# Designing a minibinder against an SRPBCC family protein

The target was an SRPBCC family protein from Actinomycetota. Its binding site combined a helix with neighbouring strands and loops, and the starting binder was a helical protein of 86 residues. All structures and binding effects described here were inferred by computation, not observed.

Target: MAEDTTHQHSSPTESSDSNRAEPVEDGGFFVNVSRGSLREQILINKPASDVWKLVGAPERLSEWFPGIVESHVEGDVRTITTDAGNKLPEQILTIDPVAMRFQYRITAPIVKEHLGTVDVVALGDDSCLVLYSTDADPRTFALMISGASGTALEELKRIVEGL

Starting design: SMSVDEVIDRFKKRYNVSDPMADLLFAFAEVVDPILEGDDPGEDDEDVQDREMEEVDEVMEKFSRESGSYREDGRLAFHLFIMLLS

In silico complex, binder last:
Amino acid sequence: MAEDTTHQHSSPTESSDSNRAEPVEDGGFFVNVSRGSLREQILINKPASDVWKLVGAPERLSEWFPGIVESHVEGDVRTITTDAGNKLPEQILTIDPVAMRFQYRITAPIVKEHLGTVDVVALGDDSCLVLYSTDADPRTFALMISGASGTALEELKRIVEGL
Amino acid sequence: SMSVDEVIDRFKKRYNVSDPMADLLFAFAEVVDPILEGDDPGEDDEDVQDREMEEVDEVMEKFSRESGSYREDGRLAFHLFIMLLS
Repeated sequence: MAEDTTHQHSSPTESSDSNRAEPVEDGGFFVNVSRGSLREQILINKPASDVWKLVGAPERLSEWFPGIVESHVEGDVRTITTDAGNKLPEQILTIDPVAMRFQYRITAPIVKEHLGTVDVVALGDDSCLVLYSTDADPRTFALMISGASGTALEELKRIVEGL
Repeated sequence: SMSVDEVIDRFKKRYNVSDPMADLLFAFAEVVDPILEGDDPGEDDEDVQDREMEEVDEVMEKFSRESGSYREDGRLAFHLFIMLLS
């Protein structure tokens, strides 16, 4: 019996995600893709660590996200307050200071799924790229948040760069 | 609770929204508000959920097509959505 143990180079298994939930297929499968994935990005001409001081501190959101006047964190829940006085709780999922990644989730009626991701990627010592991604179902929710995210990244740049 | 008309009136004043934009936001709110205020149709009521999601998709597609300003329009719709949740 020949063994290929000397080439235990496994390609990523093509079935590594075989345990994902799949639609029941019996001829009634509906191809109605409602998920959206959008990414805003901005170049900031300051060190990544300067930006991470804001992005990685969820309680500081109101300092840089336009229209948010309060960001209160208790445990893994951040409750934001809009300048109209409305509140929205958000679940904090990831604060990774090594990767400089922050992730959160909004849960609300209509919103089947949501994942917000902000990454700060160093570009040498004096600049960084900030990526603000929204994955959501329905995709219209991703469009709405991505619009707000783009505006927020512009303000983040202005604040960090001192403009 | 506040009617859609009242919500949009507050939105116009607070954000200095033009009349054409207010009309788009009103159309958005007219679709979303009943869904948020209605009883949850339950897990077995997929046809209702599908129709509601189609209505949301249609109004947001119209919104994006007619607004011409992706970032500000998304931001306004997001704030309106939060307000309707309240």

Each mutant was built on the best design so far, initially the starting design. Substitutions always refer to the binder.

## The fourth helix and its neighbours

Between the starting design and the V56I/F78Y mutant, the starting design was by far the better predicted binder. Val56 had touched target Ile110, and Phe78 had rested against target Ile106, Met144 and Ile145. The mutant had no reliable pose, perhaps because a hydroxyl suited these nonpolar surroundings poorly.

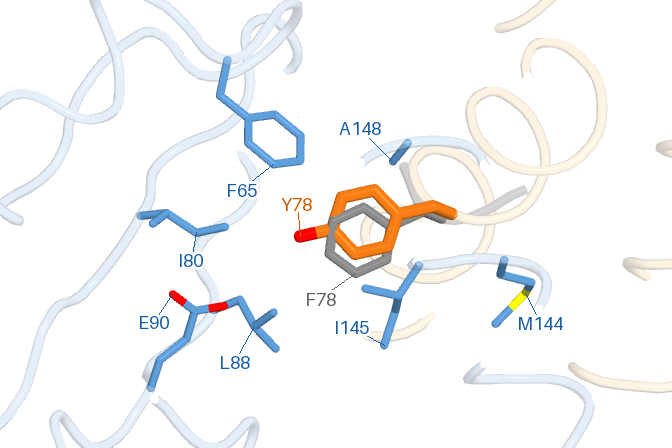
F78Y near target Met144 and Ile145, with the old side chain gray, the new one orange and target residues blue. In every panel, a dashed line is a polar contact in that particular model; the discussion ignores those that don't recur across predictions.

According to the prediction, R10E/R75S bound far worse than the starting design. Arg10 had only grazed target Ala84, whereas Arg75 had lain along target Ala148 and Thr151. No dependable pose emerged, and serine may have been too short to cover this helical surface.

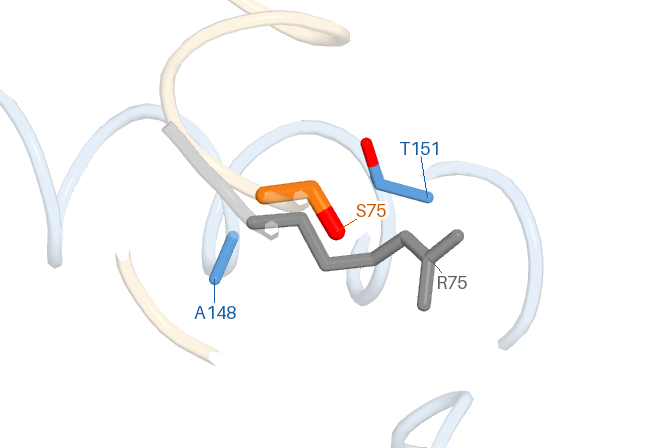
R75S beside target Ala148 and Thr151.

The computed affinity of F81K/M83Q was also far lower, with no convincing placement. Met83 had touched target Asn86, and Phe81 had nestled among target Ala108, Val111, Phe141 and Met144. Burying a charge among such groups is usually costly.

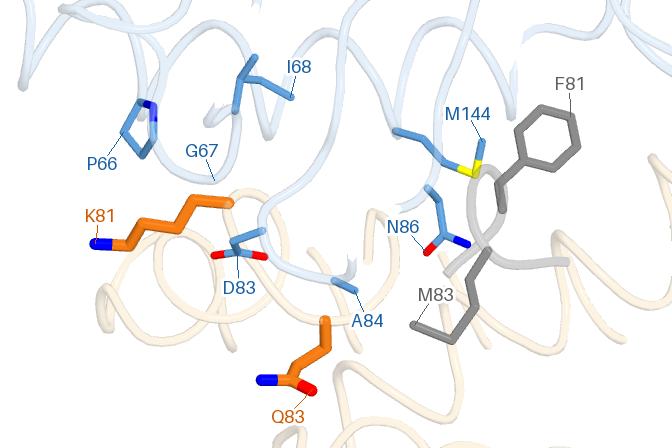
F81K/M83Q overlaid on the earlier pose, near target Asn86 and Met144.

Of the starting design and I35L/R71Y, the starting design was predicted to bind better. Leu35 preserved the contact with target Ile110. Arg71, however, had formed salt bridges with target Glu40 and Glu154, and neutral tyrosine offered only a hydrogen bond and packing against Glu40.

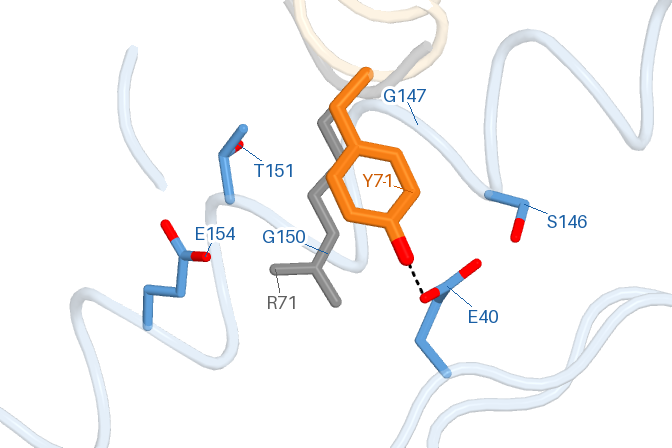
R71Y near target Glu40 and Glu154.

The E72Y/F78Y mutant was modelled as binding worse than the starting design. Position 72 went from no steady contact to brushing target Leu143. In a shifted pose, Tyr78 retained target Ile145 but exchanged Ile106 and Met144 for Phe65 and Ala148, suggesting that it fitted the original niche poorly.

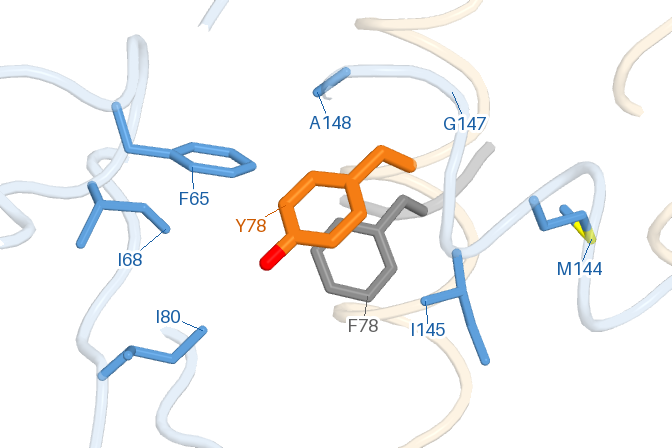
F78Y near target Phe65, Ile145 and Ala148.

Predicted affinity fell sharply with D40E/R71N/L85Y, which could not be placed reliably. Asp40 had made no lasting contact, and Leu85 had touched target Ala108. Losing the charge of Arg71 was a plausible cause, although the substitutions were not separated.

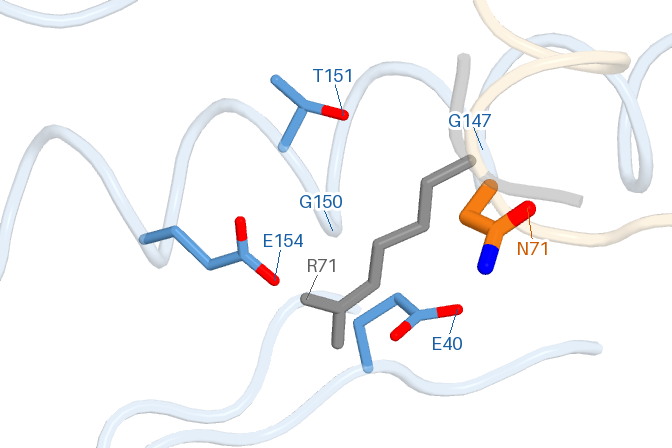
R71N near target Glu40 and Glu154.

Against E72I/F81R, the starting design was much the stronger predicted binder, and the mutant's pose was uncertain. Glu72 had had no steady partner, so suspicion fell on a charge again replacing Phe81 beside target Phe141 and Met144.

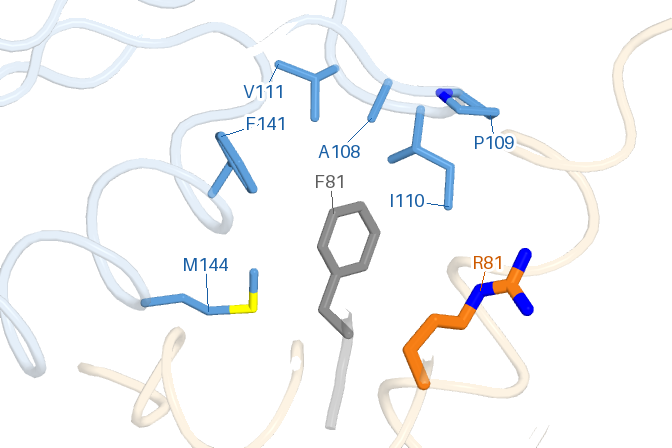
F81R overlaid on the earlier pose, near target Val111, Phe141 and Met144.

## The edges of the hydrophobic patch

The prediction had M60Q/A77Y/L85F binding far worse than the starting design, without a trustworthy pose. Met60 had touched target Thr140 and Met144, Ala77 that same Met144, and Leu85 target Ala108. Added polarity at 60 or crowding at 77 could have been responsible.

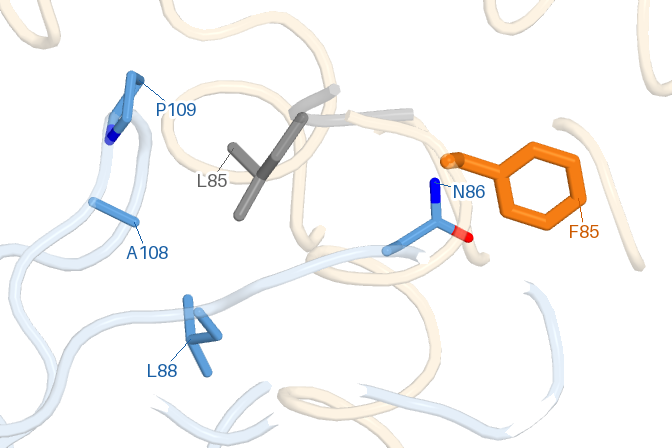
L85F overlaid on the earlier pose, near target Leu88 and Ala108.

The computed affinity of M53F/H79F/L85Y was far higher, and it became the best design so far. Met53 had touched target Ile110 and Lys112; Phe53 kept Ile110, reached Pro138, Thr140 and Phe141, and made a backbone hydrogen bond with Thr140. Phe79 added target Ile68 to the histidine's contacts with Gly67 and Thr82, while Tyr85 added target Leu88 to Ala108. The pose shifted, and binder Asp57 gained polar bonds to target Arg139 and Thr140.

The rings probably covered more nonpolar surface, though none could be credited alone. L85Y had also appeared in D40E/R71N/L85Y, showing how companion substitutions can obscure an individual effect.

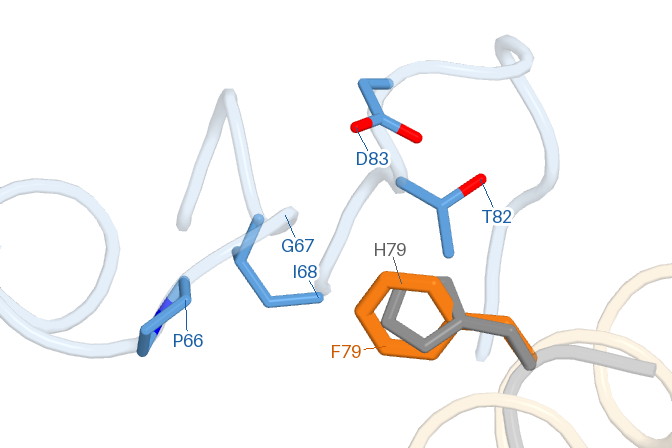
H79F beside target Gly67, Ile68 and Thr82.

Of the best design so far and V48E/Y70F, the mutant was the better predicted binder, and both substitutions were kept. Neither residue at 48 held a steady contact. Without its hydroxyl, the ring at 70 moved from target Gly147 to Leu143, plausibly a better hydrophobic partner.

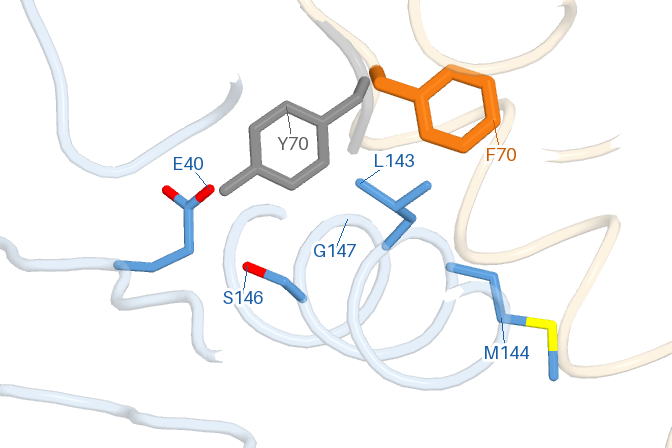
Y70F near target Leu143 and Gly147.

Y15A/F78L was predicted to bind far worse than the best design so far and yielded no credible pose. Alanine could not supply Tyr15's hydrogen bond to target Asp83. Leucine offered less surface than Phe78, which by now also touched target Leu88.

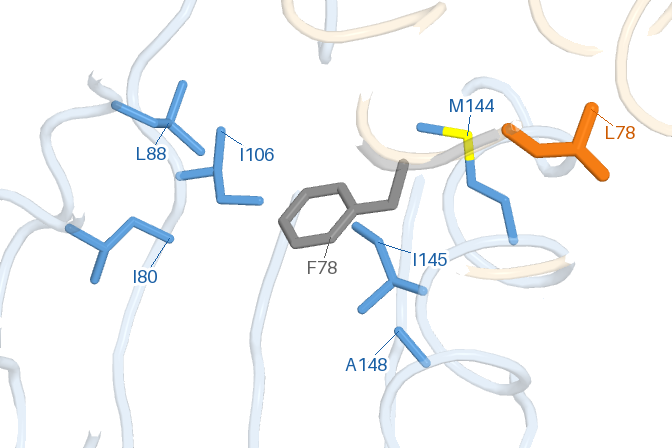
F78L overlaid on the earlier pose, near target Leu88, Ile106 and Ile145.

Modelled affinity was likewise far lower for F28L/R71H/F78L, whose pose shifted. Leu28 kept target Met144 but lost Thr140, and Leu78 lost target Leu88 and Ile106. His71 hydrogen-bonded to target Glu40 and Glu154, but, being mostly neutral, probably could not replace arginine's salt bridges.

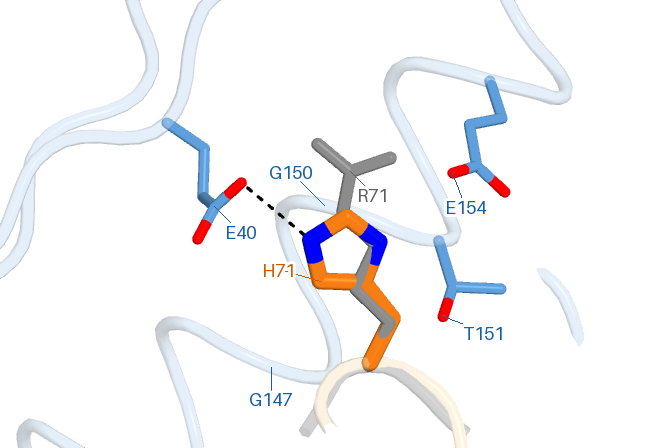
R71H near target Glu40, Thr151 and Glu154.

## The rim of the site

Between the best design so far and M60I/S86N, the prediction favoured the mutant, which was carried forward. Position 60 traded target Thr140 for the more hydrophobic Leu143. The binder's new Asn86 still touched the target's Asn86 and added a hydrogen bond to the backbone of target Lys87. Either change could have helped.

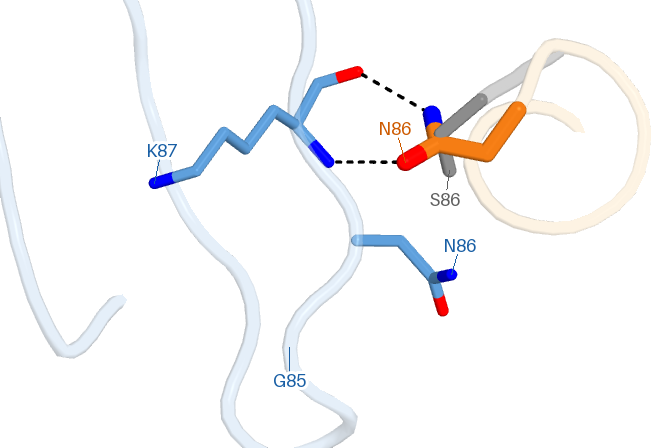
S86N beside target Gly85, Asn86 and Lys87.

According to the prediction, R14H/E61L bound worse than the best design so far. His14 still touched target Ala84 but lost arginine's hydrogen bond to the target Asp83 backbone. Leu61 gave up a salt bridge with target Arg139 for glancing contacts with target Phe29 and Leu143, apparently a poor exchange.

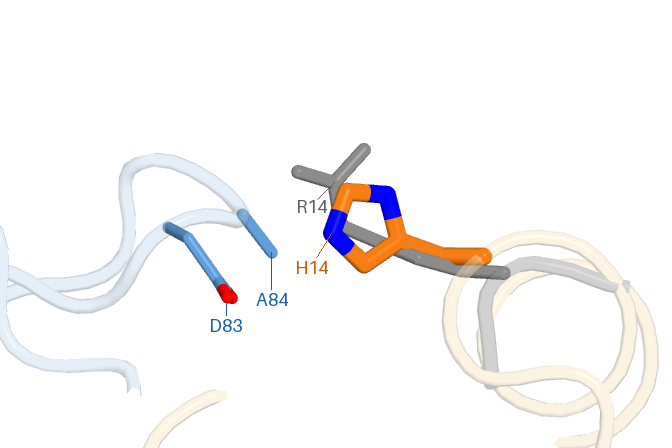
R14H beside target Asp83 and Ala84.

The expected affinity of L25A/R75S was far below that of the best design so far. Ser75 retained target Ala148 but lost Pro66, again suggesting that length mattered. Position 25 had no steady target contact either way, although alanine might have loosened the binder's own fold.

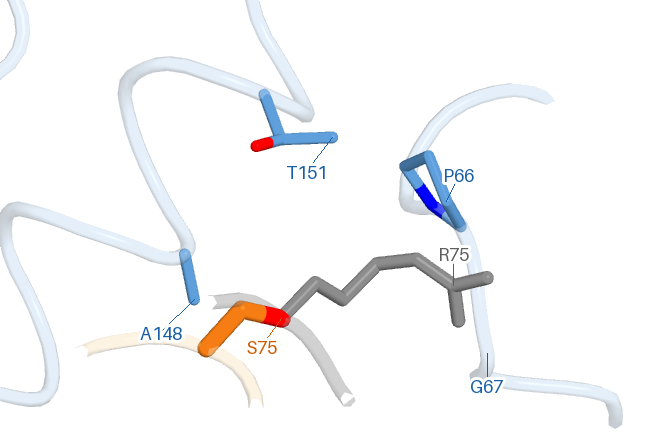
R75S near target Pro66 and Ala148.

## Polar contacts around the target's helix

Compared with D39Y/D57A/F78L, the best design so far was much the better predicted binder. The pose shifted, and Tyr39 reached target Ile110, where aspartate had had no steady partner. However, Ala57 lost the hydrogen bond to target Thr140 and the contact with Leu143, while Leu78 held no lasting contact at all.

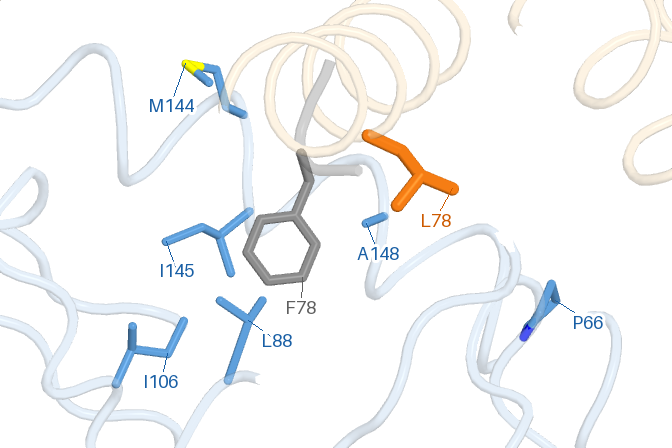
F78L near target Leu88, Ile106 and Ile145.

S69D/R71Y was computed to bind far worse than the best design so far. Position 69 stayed without steady contact. Tyr71 hydrogen-bonded to target Glu40 and lay against Gly150, Thr151 and Glu154, yet the salt bridges were gone. Packing seemed no substitute for charge here.

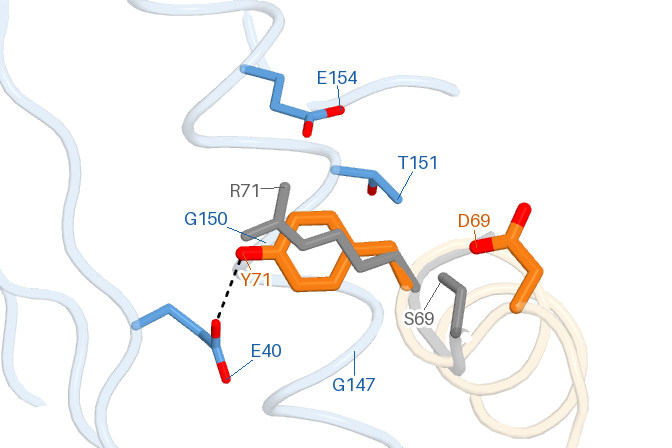
S69D/R71Y near target Glu40, Thr151 and Glu154.

Predicted affinity was also far lower for D39Y/R71Y, which found no reliable pose. Asp39 had lacked a steady partner, so the loss of Arg71's pairing with target Glu40 and Glu154 was the likelier explanation.

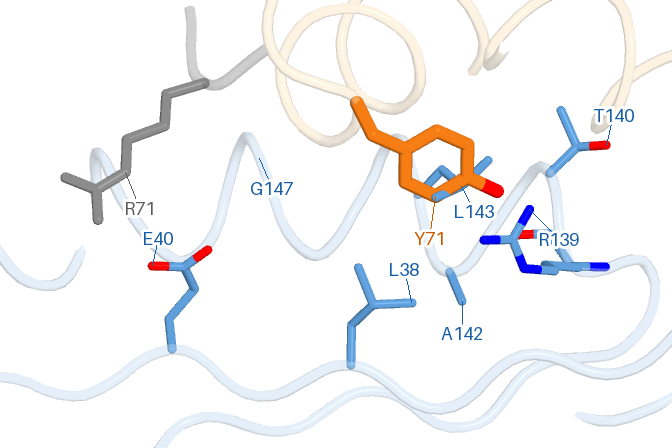
R71Y overlaid on the earlier pose, near target Glu40 and Gly147.

## What the target wants from a binder

The best design overall carried V48E/M53F/M60I/Y70F/H79F/L85Y/S86N. It was predicted to bind far better than the starting design, with a confidently modelled interface.

Final design: SMSVDEVIDRFKKRYNVSDPMADLLFAFAEVVDPILEGDDPGEDDEDEQDREFEEVDEVIEKFSRESGSFREDGRLAFFLFIMLYN

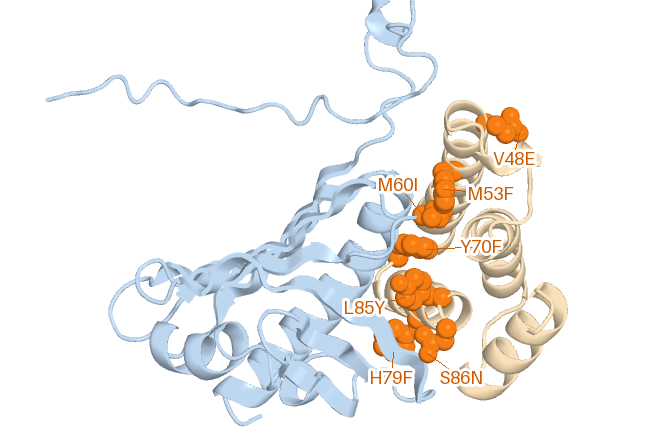
The final complex, with the target pale blue, the binder pale orange and side chains that differ from the start as orange spheres.

The predictions favoured a hydrophobic centre, with binder Phe78 against target Leu88, Ile106 and Ile145, and binder Phe28 and Phe81 against target Phe141. Around it they favoured aromatic rings at binder positions 53, 70, 79 and 85, and isoleucine at 60. Because substitutions were always combined, these individual preferences remained inferences.

At the rim, the favoured design paired binder Arg71 with target Glu40 and Glu154, and binder Glu61 with target Arg139. Binder Arg14 and Tyr15 hydrogen-bonded to target Asp83, binder Asp57 to target Thr140, and binder Asn86 to the backbone of target Lys87, while the long binder Arg75 covered target Pro66 and Ala148.

The predictions argued against tyrosine or leucine at binder position 78, a positive charge at 81, serine at 75, and giving up the arginine at 71.